Side-chain swaps in a nanobody designed against urease subunit gamma

The target was urease subunit gamma from Corynebacterium glutamicum.

Target sequence: MHITPREQEKLMIVVAADLARRRKDRGLKLNHPEAVALITYELIEGARDGRTVADLMSWGSTILTRDDVLEGIPEMIPDIQVEATFDDGTKLVTVHNPIR

Starting nanobody, numbered sequentially along its chain: QVQLQESGGGLVQPGGSLRLSCAASGFTIDDYAVSWVRQAPGEGREWVSYIFAGSDSTYYADSVKGRFTIARDNVKNTLYLLMDSLKSDDTAVYYCARAASKSSFVVIRGFFDVWGQGTQVTVSS

Modelled complex:
């Protein structure tokens, strides 16, 4: 199997987000890399699903709440910017204060 | 040592052009998301432009879209900002900055770990 470093990173994001979701569903509070991975994954998949940048920028702040993460994590992620592929090209999705 | 050094600033008239350079040493510039950030007197820092690690896609603040162009030269290990149609509102110290983590898809603002000393751009008639 020949996969590029960029493709390897996408696979790691998928796995990390899957693990984060399983932990969240068991009632565990997520740490920083888990929260980042889950938000990143959901934004990338939303773009693949055909949602707009504007929709994802708004919806992105609803993926995780303050109660879903360890204390201090929301303040460590004041803005998250994700490069995602949409039907009409690659675009930047920016979510301000994604964990509220 | 890991360093960024900006150059190319100066005094220019409105409508003029300027090219800023940011030489990277101690790391490969293509391995990181890199950004231009500016700070006007008495104001906070404003991001201007991004280019992501290993990507040719470029992103701009609305205030500079269509006037500024970011470019990365991997041979010279240098980041550039070509500024056209300059306005007085563009007067600021311009910094280049490197993202704290190597990622091709995600940047968290406030997580830049290497900053240059800045170069002054003054747009005045």
């Amino acid at each position: 199997m020949h996969i590029t470093p960029r493709e390897q990173e996408k696979l790691m994001i998928v796995v990390a987000a899957d693990l984060a979701r399983r932990r969240k569903d068991r009632g565990l509070k997520l740490n920083h890399p888990e929260a980042v991975a889950l938000i990143t994954y959901e934004l990338i998949e939303g773009a693949r699903d055909g949602r707009t940048v504007a929709d994802l920028m708004s919806w992105g702040s609803t993926i995780l709440t303050r109660d879903d993460v360890l204390e201090g994590i929301p303040e460590m992620i004041p803005d998250i910017q994700v490069e995602a592929t949409f039907d009409d090209g690659t675009k930047l999705v920016t979510v301000h204060n994604p964990i509220r | 040592q890991v360093q960024l050094q900006e150059s190319g600033g100066g005094l220019v008239q409105p409508g003029g052009s300027l090219r800023l350079s940011c030489a990277a040493s101690g790391f490969t510039i293509d391995d990181y998301a890199v950004s231009w950030v500016r700070q006007a007197p008495g104001e906070g820092r404003e991001w201007v432009s991004y280019i992501f690690a290993g990507s040719d896609s470029t992103y701009y603040a609305d205030s500079v879209k269509g006037r500024f162009t970011i470019a990365r030269d991997n041979v010279k290990n240098t980041l550039y900002l070509l500024m056209d149609s300059l306005k007085s509102d563009d007067t600021a110290v311009y910094y280049c900055a490197r993202a704290a983590s190597k990622s091709s898809f995600v940047v968290i603002r406030g997580f830049f770990d290497v900053w240059g000393q800045g170069t002054q751009v003054t747009v005045s008639s």

All structures and binding outcomes were computed, and none was measured in an experiment.

Candidate 1. Introduced into the starting nanobody, Tyr59→His was predicted to leave binding about the same. Neither version could be placed on the target with confidence, so no contacts could be assigned to either ring at this CDR2 position. The swap was not kept.

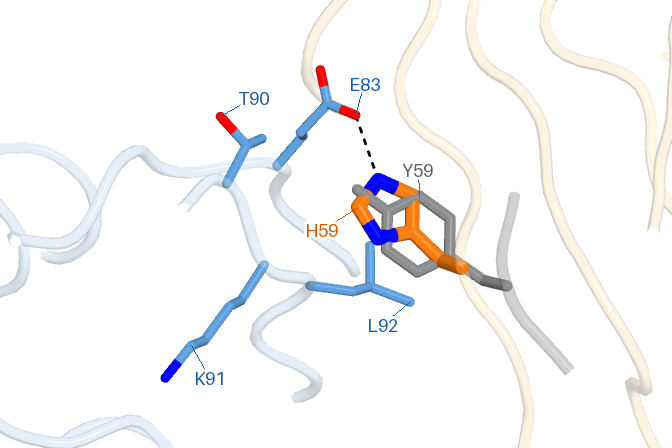
Tyr59→His near target Glu83, Lys91 and Leu92, with the old side chain in gray, the new one in orange and target residues in blue. In every panel, a dashed line is a polar contact in that particular model; the text counts only contacts that most of the models share.

Candidate 2. Against the starting design, Ile108→Val in CDR3 was computed to be roughly equivalent. Shortening the side chain by one carbon left the binding orientation uncertain, and the swap was set aside.

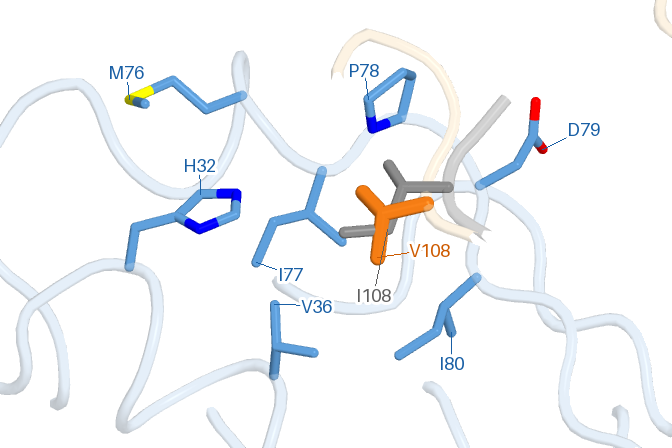
Ile108→Val with target Val36, Ile77 and Ile80.

Candidate 3. Tyr59→Gln/Ser103→Lys made the nanobody a weaker predicted binder. The pair removed an aromatic ring from CDR2 and added a positive charge to CDR3. With no reliable model of the complex, the loss could not be traced to either swap, and both were dropped.

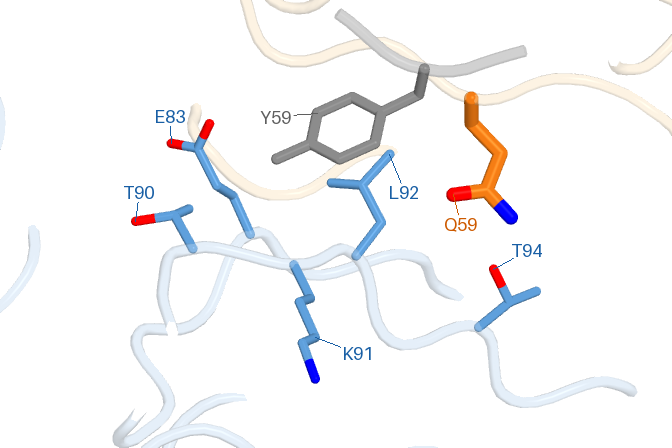
Tyr59→Gln with target Glu83, Lys91 and Leu92.

Candidate 4. Placed in the starting design, Phe105→Gly did not appreciably alter predicted binding. Deleting a whole CDR3 ring revealed little about the position while the nanobody had no settled place on the target.

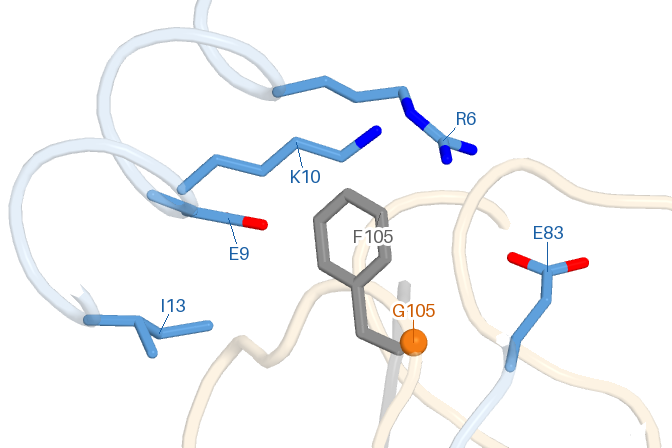
Phe105→Gly with target Arg6, Glu9, Lys10 and Ile13.

Candidate 5. Tyr59→His/Arg109→His came out level with the starting design in the predictions. Histidines in CDR2 and CDR3 still gave no dependable interface, and the starting sequence remained the best design so far.

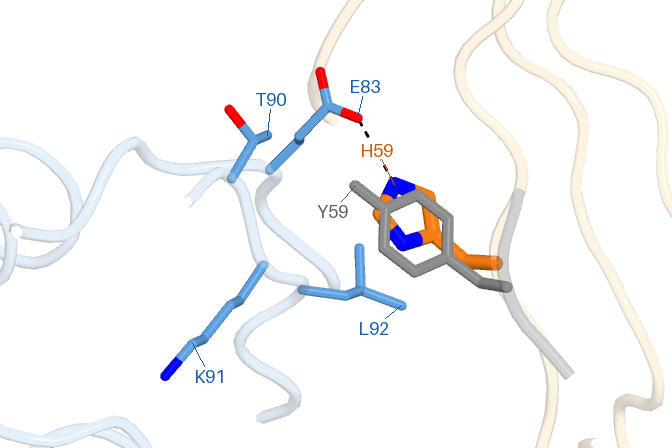
Tyr59→His with target Glu83, Thr90, Lys91 and Leu92.

Candidate 6. Gly54→Asn rendered the nanobody a stronger predicted binder. A confident complex emerged, in which Asn54 of CDR2 rested against Arg6 on a target helix. That contact may have helped, as may the restraint placed on the loop by replacing a flexible glycine. This became the best design so far.

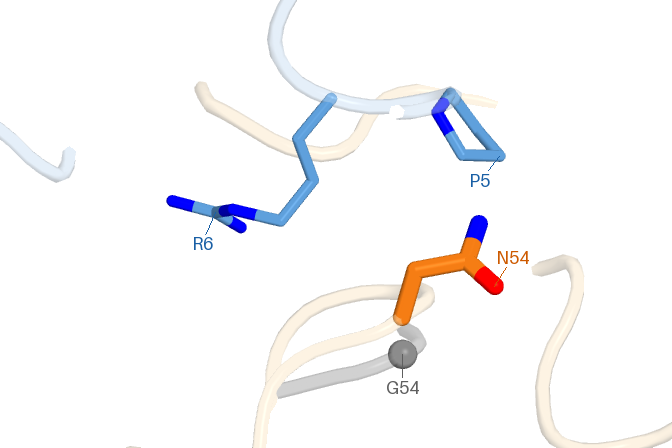
Gly54→Asn with target Pro5 and Arg6.

Candidate 7. Added to the Asn54 design, Ile108→Val impaired predicted binding and was rejected. Isoleucine had lain against target Val36 and Ile77, and valine kept both while adding Ile80. Binder Val106 shifted from target Val36 to Thr40, and binder Arg109 gained a backbone hydrogen bond with target Asp79. These contacts did not explain the decline.

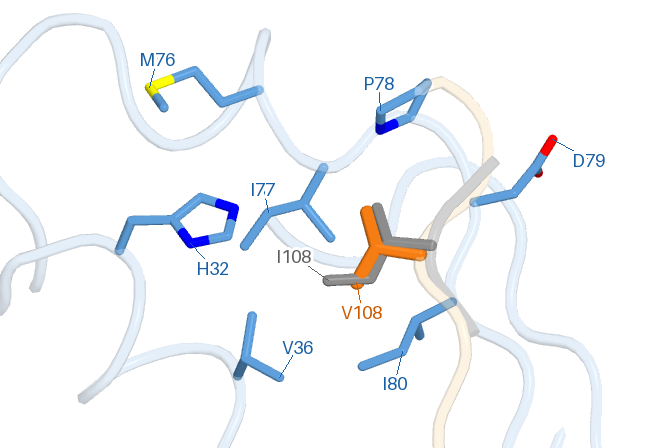
Ile108→Val with target Val36, Ile77, Asp79 and Ile80.

Candidate 8. Compared with the best design so far, Phe52→Tyr was modelled as about equal. The CDR2 ring stayed against target Glu83 and Leu92, and now also touched target Gln81 and hydrogen-bonded to its backbone. Binder Tyr59, however, gave up its contacts with Glu83 and Leu92 for one with Gln81, which may have cancelled the gain. Phe52 was retained.

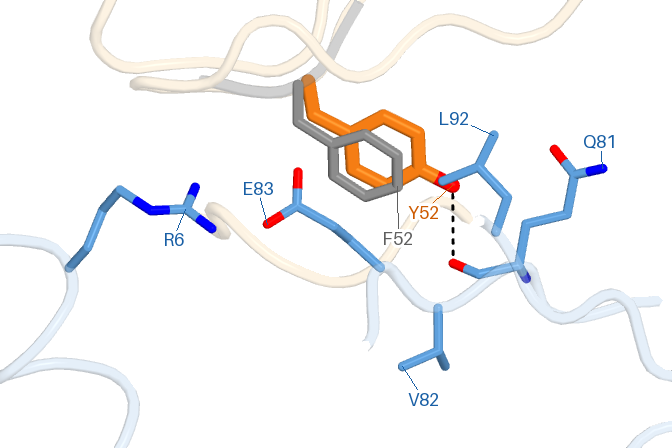
Phe52→Tyr with target Gln81, Glu83 and Leu92.

Candidate 9. Asn54→Arg/Ser104→Phe left the nanobody neither stronger nor weaker in predicted binding. Arg54 only grazed target Pro5 and Arg6, where asparagine had packed against Arg6. In CDR3, Phe104 covered target Pro5, Arg6 and Glu9, but lost serine's side-chain hydrogen bond to Glu9 and a backbone bond to Arg6. Added packing may have balanced the lost polar contacts. Neither swap was kept.

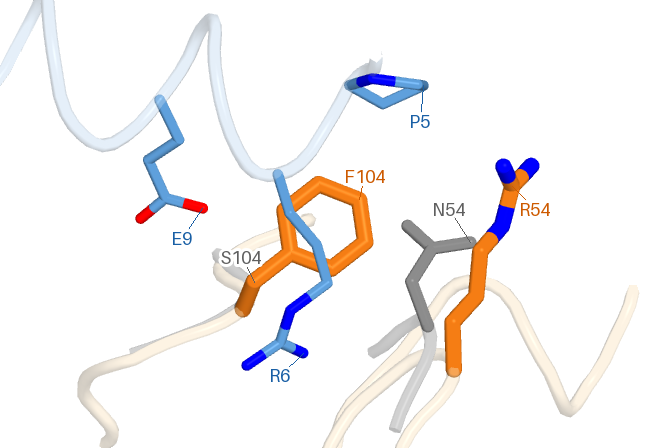
Asn54→Arg/Ser104→Phe with target Pro5, Arg6 and Glu9.

Candidate 10. Introduced into the best design so far, Ser55→Gly weakened predicted binding and was discarded. Ser55 had only brushed target Arg6 and Glu83, yet without it the nanobody could no longer be positioned confidently. This suggested that the serine helped to hold CDR2 in shape.

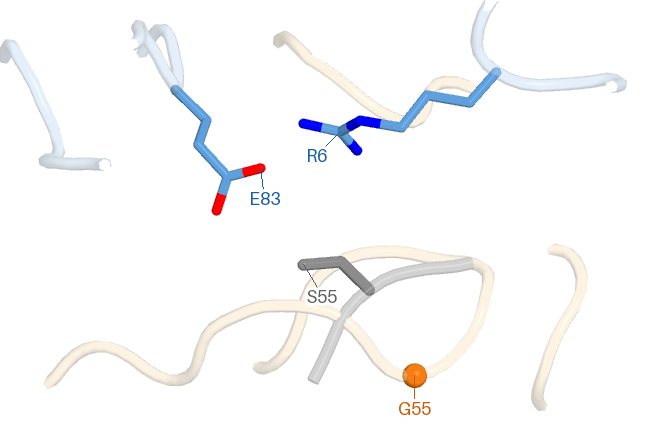
Ser55→Gly with target Arg6 and Glu83.

Candidate 11. Ile108→Val/Phe111→Asp was computed to bind better than the best design so far. Val108 again added target Ile80 to its contacts with Val36 and Ile77. Further along CDR3, Asp111 formed a hydrogen bond with target His32, on which phenylalanine had simply leaned. Because the valine alone had been unfavorable in the same background (candidate 7), the gain pointed to Asp111, alone or in concert with it. A carboxylate plausibly suited the polar histidine ring better. Both swaps were carried forward.

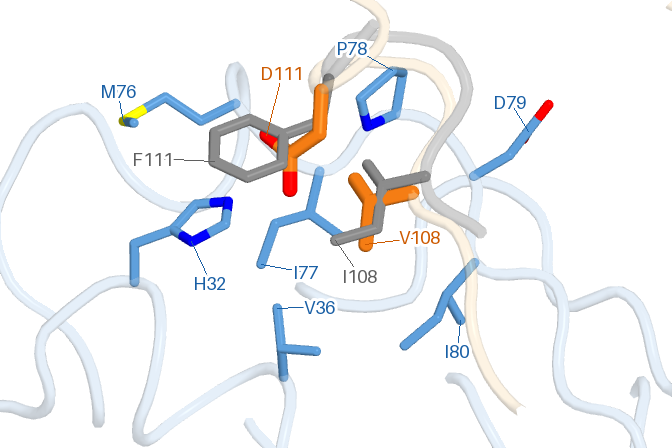
Ile108→Val/Phe111→Asp with target His32, Val36, Ile77 and Ile80.

Candidate 12. Phe105→Tyr raised the nanobody's predicted affinity. Like phenylalanine, tyrosine lay against Arg6, Glu9 and Lys10 of the target helix while its backbone paired with that of target Glu83. It also reached target Ile13 and hydrogen-bonded to the backbone of Arg6. The fuller packing, the new bond or both probably accounted for the gain, and this became the best design so far.

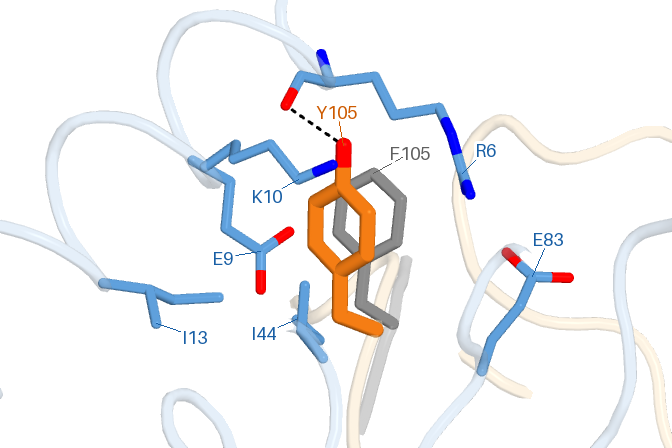
Phe105→Tyr with target Arg6, Glu9, Lys10, Ile13 and Glu83.

Candidate 13. Added to the Tyr105 design, Ser104→Tyr made little difference to predicted binding and was not adopted. The backbone hydrogen bonds to target Arg6 and Glu9 survived, while serine's side-chain bond to Glu9 gave way to ring packing on Pro5 and Glu9. As in candidate 9, this position appeared to have room for a large neutral residue without profiting from it.

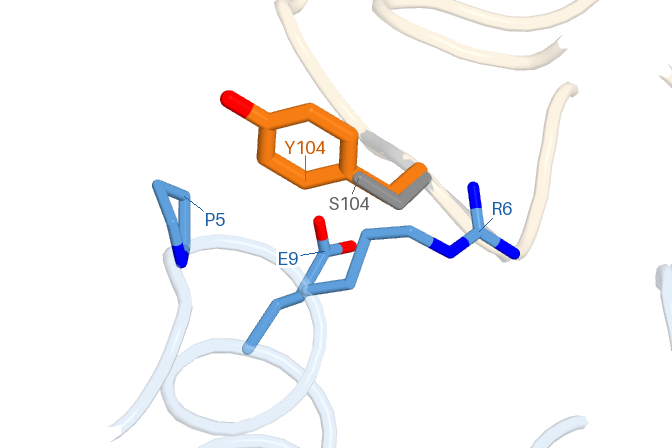
Ser104→Tyr with target Pro5, Arg6 and Glu9.

Candidate 14. Relative to the best design so far, Ser104→Asp/Tyr105→Ile was predicted to be far worse. Asp104 kept the backbone bonds but set a negative charge beside target Glu9, formerly serine's hydrogen-bond partner. Ile105 still touched target Glu9, Lys10 and Ile13, but lost both the packing and the hydrogen bond at Arg6. Charge repulsion and poorer coverage of the helix were likely causes, although their shares could not be separated. The pair was rejected.

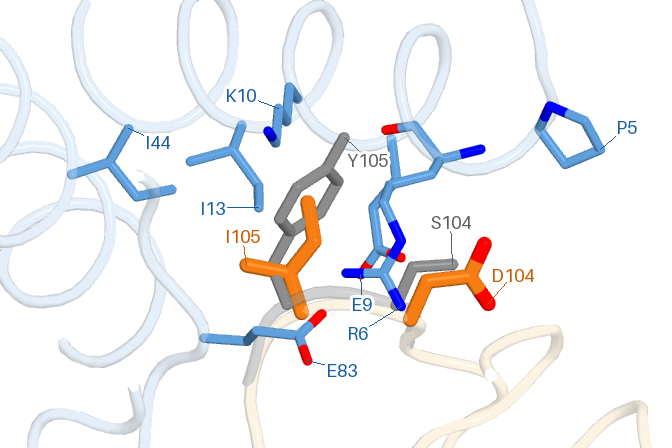
Ser104→Asp/Tyr105→Ile with target Arg6, Glu9, Lys10 and Ile13.

Candidate 15. Arg109→Gln lowered the nanobody's expected affinity. This CDR3 arginine had formed a salt bridge with target Asp79 and lain along Asp79 and Gln81. Glutamine still contacted Asp79 and hydrogen-bonded to Gln81, but a neutral amide could not supply the charge pairing. That was the probable reason for the loss, and Arg109 stayed.

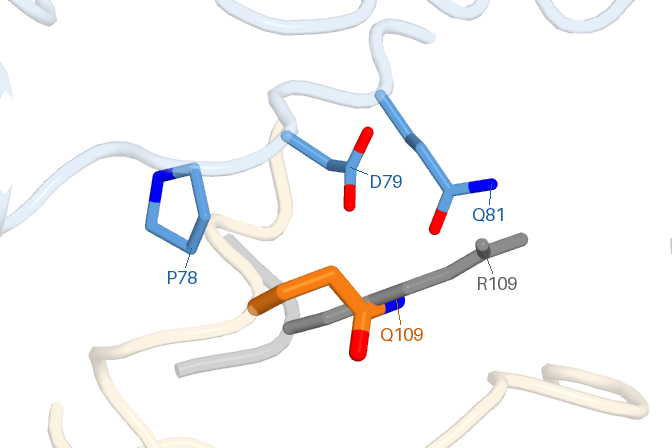
Arg109→Gln with target Pro78, Asp79 and Gln81.

Candidate 16. Placed in the best design so far, Ala99→Ser/Ser101→Thr reduced predicted binding and was dropped. Neither CDR3 position touched the target consistently, before or after. Among several shifts elsewhere, binder Tyr59 lost its hold on target Glu83, and binder Val107 its packing on target Gln81. The slightly larger side chains may have acted indirectly, through the shape of the loop.

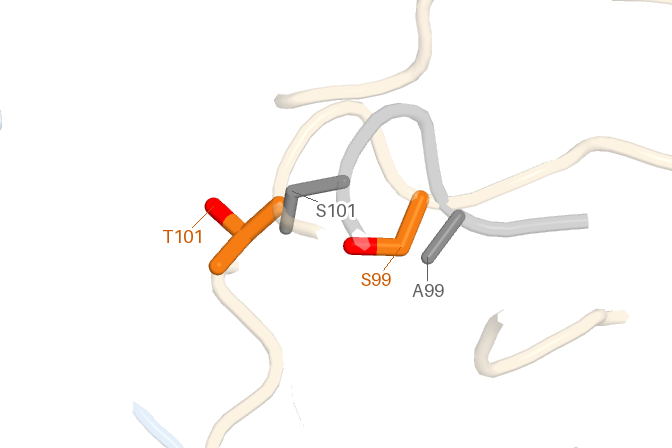
Ala99→Ser/Ser101→Thr, with no target residue near enough to be drawn.

Candidate 17. Ser55→Gly, now tried against the Tyr105 design, was again computed to be worse. Serine's faint contacts with target Arg6 and Glu83 disappeared. Although some new contacts formed elsewhere, binder Tyr59 parted from Glu83 and binder Ser104 no longer packed against Arg6. A looser CDR2 would account for both results at this position, and Ser55 was retained.

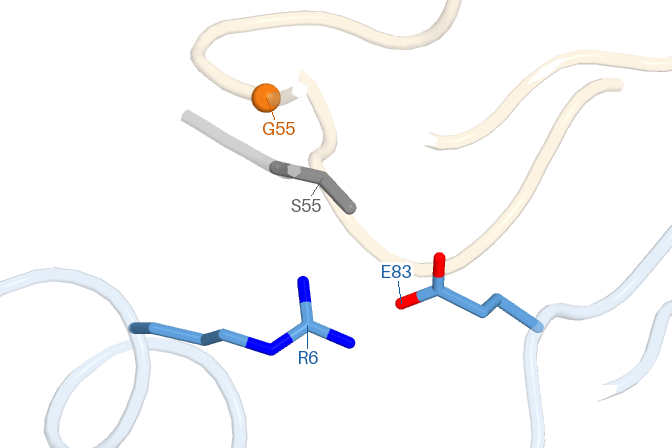
Ser55→Gly beside target Arg6 and Glu83.

Candidate 18. Tyr59→Phe left predicted affinity essentially unchanged and was not kept. Removing the hydroxyl cost a hydrogen bond to target Glu83, and binder Ser57 lost its own bond to that residue. The ring remained against target Glu83, Lys91 and Leu92 and added Thr90, suggesting that packing mattered more here than the hydroxyl.

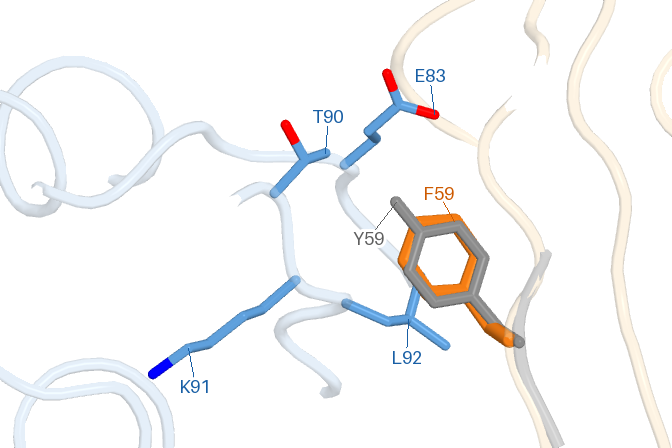
Tyr59→Phe with target Glu83, Thr90, Lys91 and Leu92.

Candidate 19. Introduced into the best design so far, Ser104→Thr/Tyr105→Leu had no clear effect on predicted binding. Thr104 preserved serine's hydrogen bonds to target Arg6 and Glu9. Leu105 lacked tyrosine's hydrogen bond to Arg6 but covered the same four helix residues. In this pairing, neither an aromatic ring nor its hydroxyl appeared essential at position 105. The swaps were not adopted.

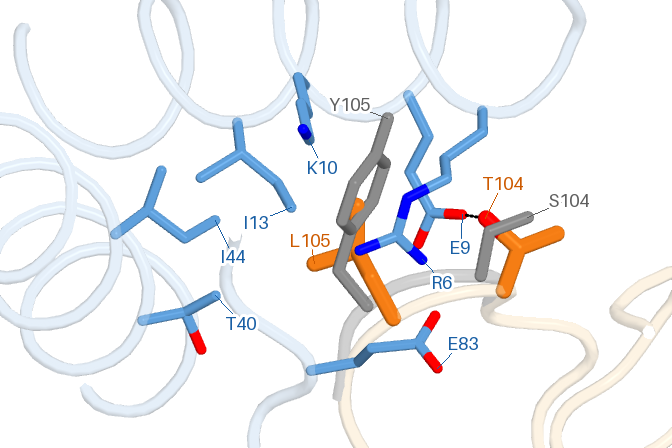
Ser104→Thr/Tyr105→Leu with target Arg6, Glu9, Lys10 and Ile13.

The best design overall was candidate 12, carrying Gly54→Asn/Phe105→Tyr/Ile108→Val/Phe111→Asp. It was predicted to bind far better than the starting nanobody, although confidence in its interface was only moderate.

Final sequence: QVQLQESGGGLVQPGGSLRLSCAASGFTIDDYAVSWVRQAPGEGREWVSYIFANSDSTYYADSVKGRFTIARDNVKNTLYLLMDSLKSDDTAVYYCARAASKSSYVVVRGDFDVWGQGTQVTVSS

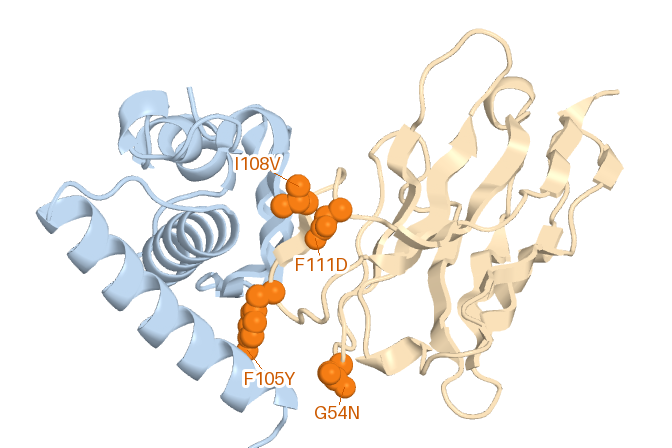
The final complex, with the target in pale blue, the nanobody in pale orange and the side chains that differ from the start as orange spheres.

The predictions favored an interface carried mainly by binder residues 103 to 109 of CDR3. At the target helix, Ser103 and Ser104 hydrogen-bonded to Glu9, and position 104 accepted neutral side chains both small and large. Position 105 suited a bulky residue spanning target Arg6 to Ile13: tyrosine improved on phenylalanine, and leucine paired with Thr104 did about as well as tyrosine. Binder Val106 and Val108 covered a largely hydrophobic surface of target Val36, Thr40, Ile77, Ile80 and Val82, while binder Val107 paired its backbone with target Gln81. Position 109 favored a positive charge opposite target Asp79.

In CDR2, aromatic rings at positions 52 and 59 lay against target Leu92, with tyrosine and phenylalanine serving about equally. Binder Asn54 and Asp111 were also favored, although neither appeared among the main contacts of the final model. The predictions argued against glycine at 54 or 55, Val108 without Asp111, loss of the charge at 109, the joint enlargement of residues 99 and 101 and, most strongly, an acidic residue at 104, next to target Glu9, combined with isoleucine at 105.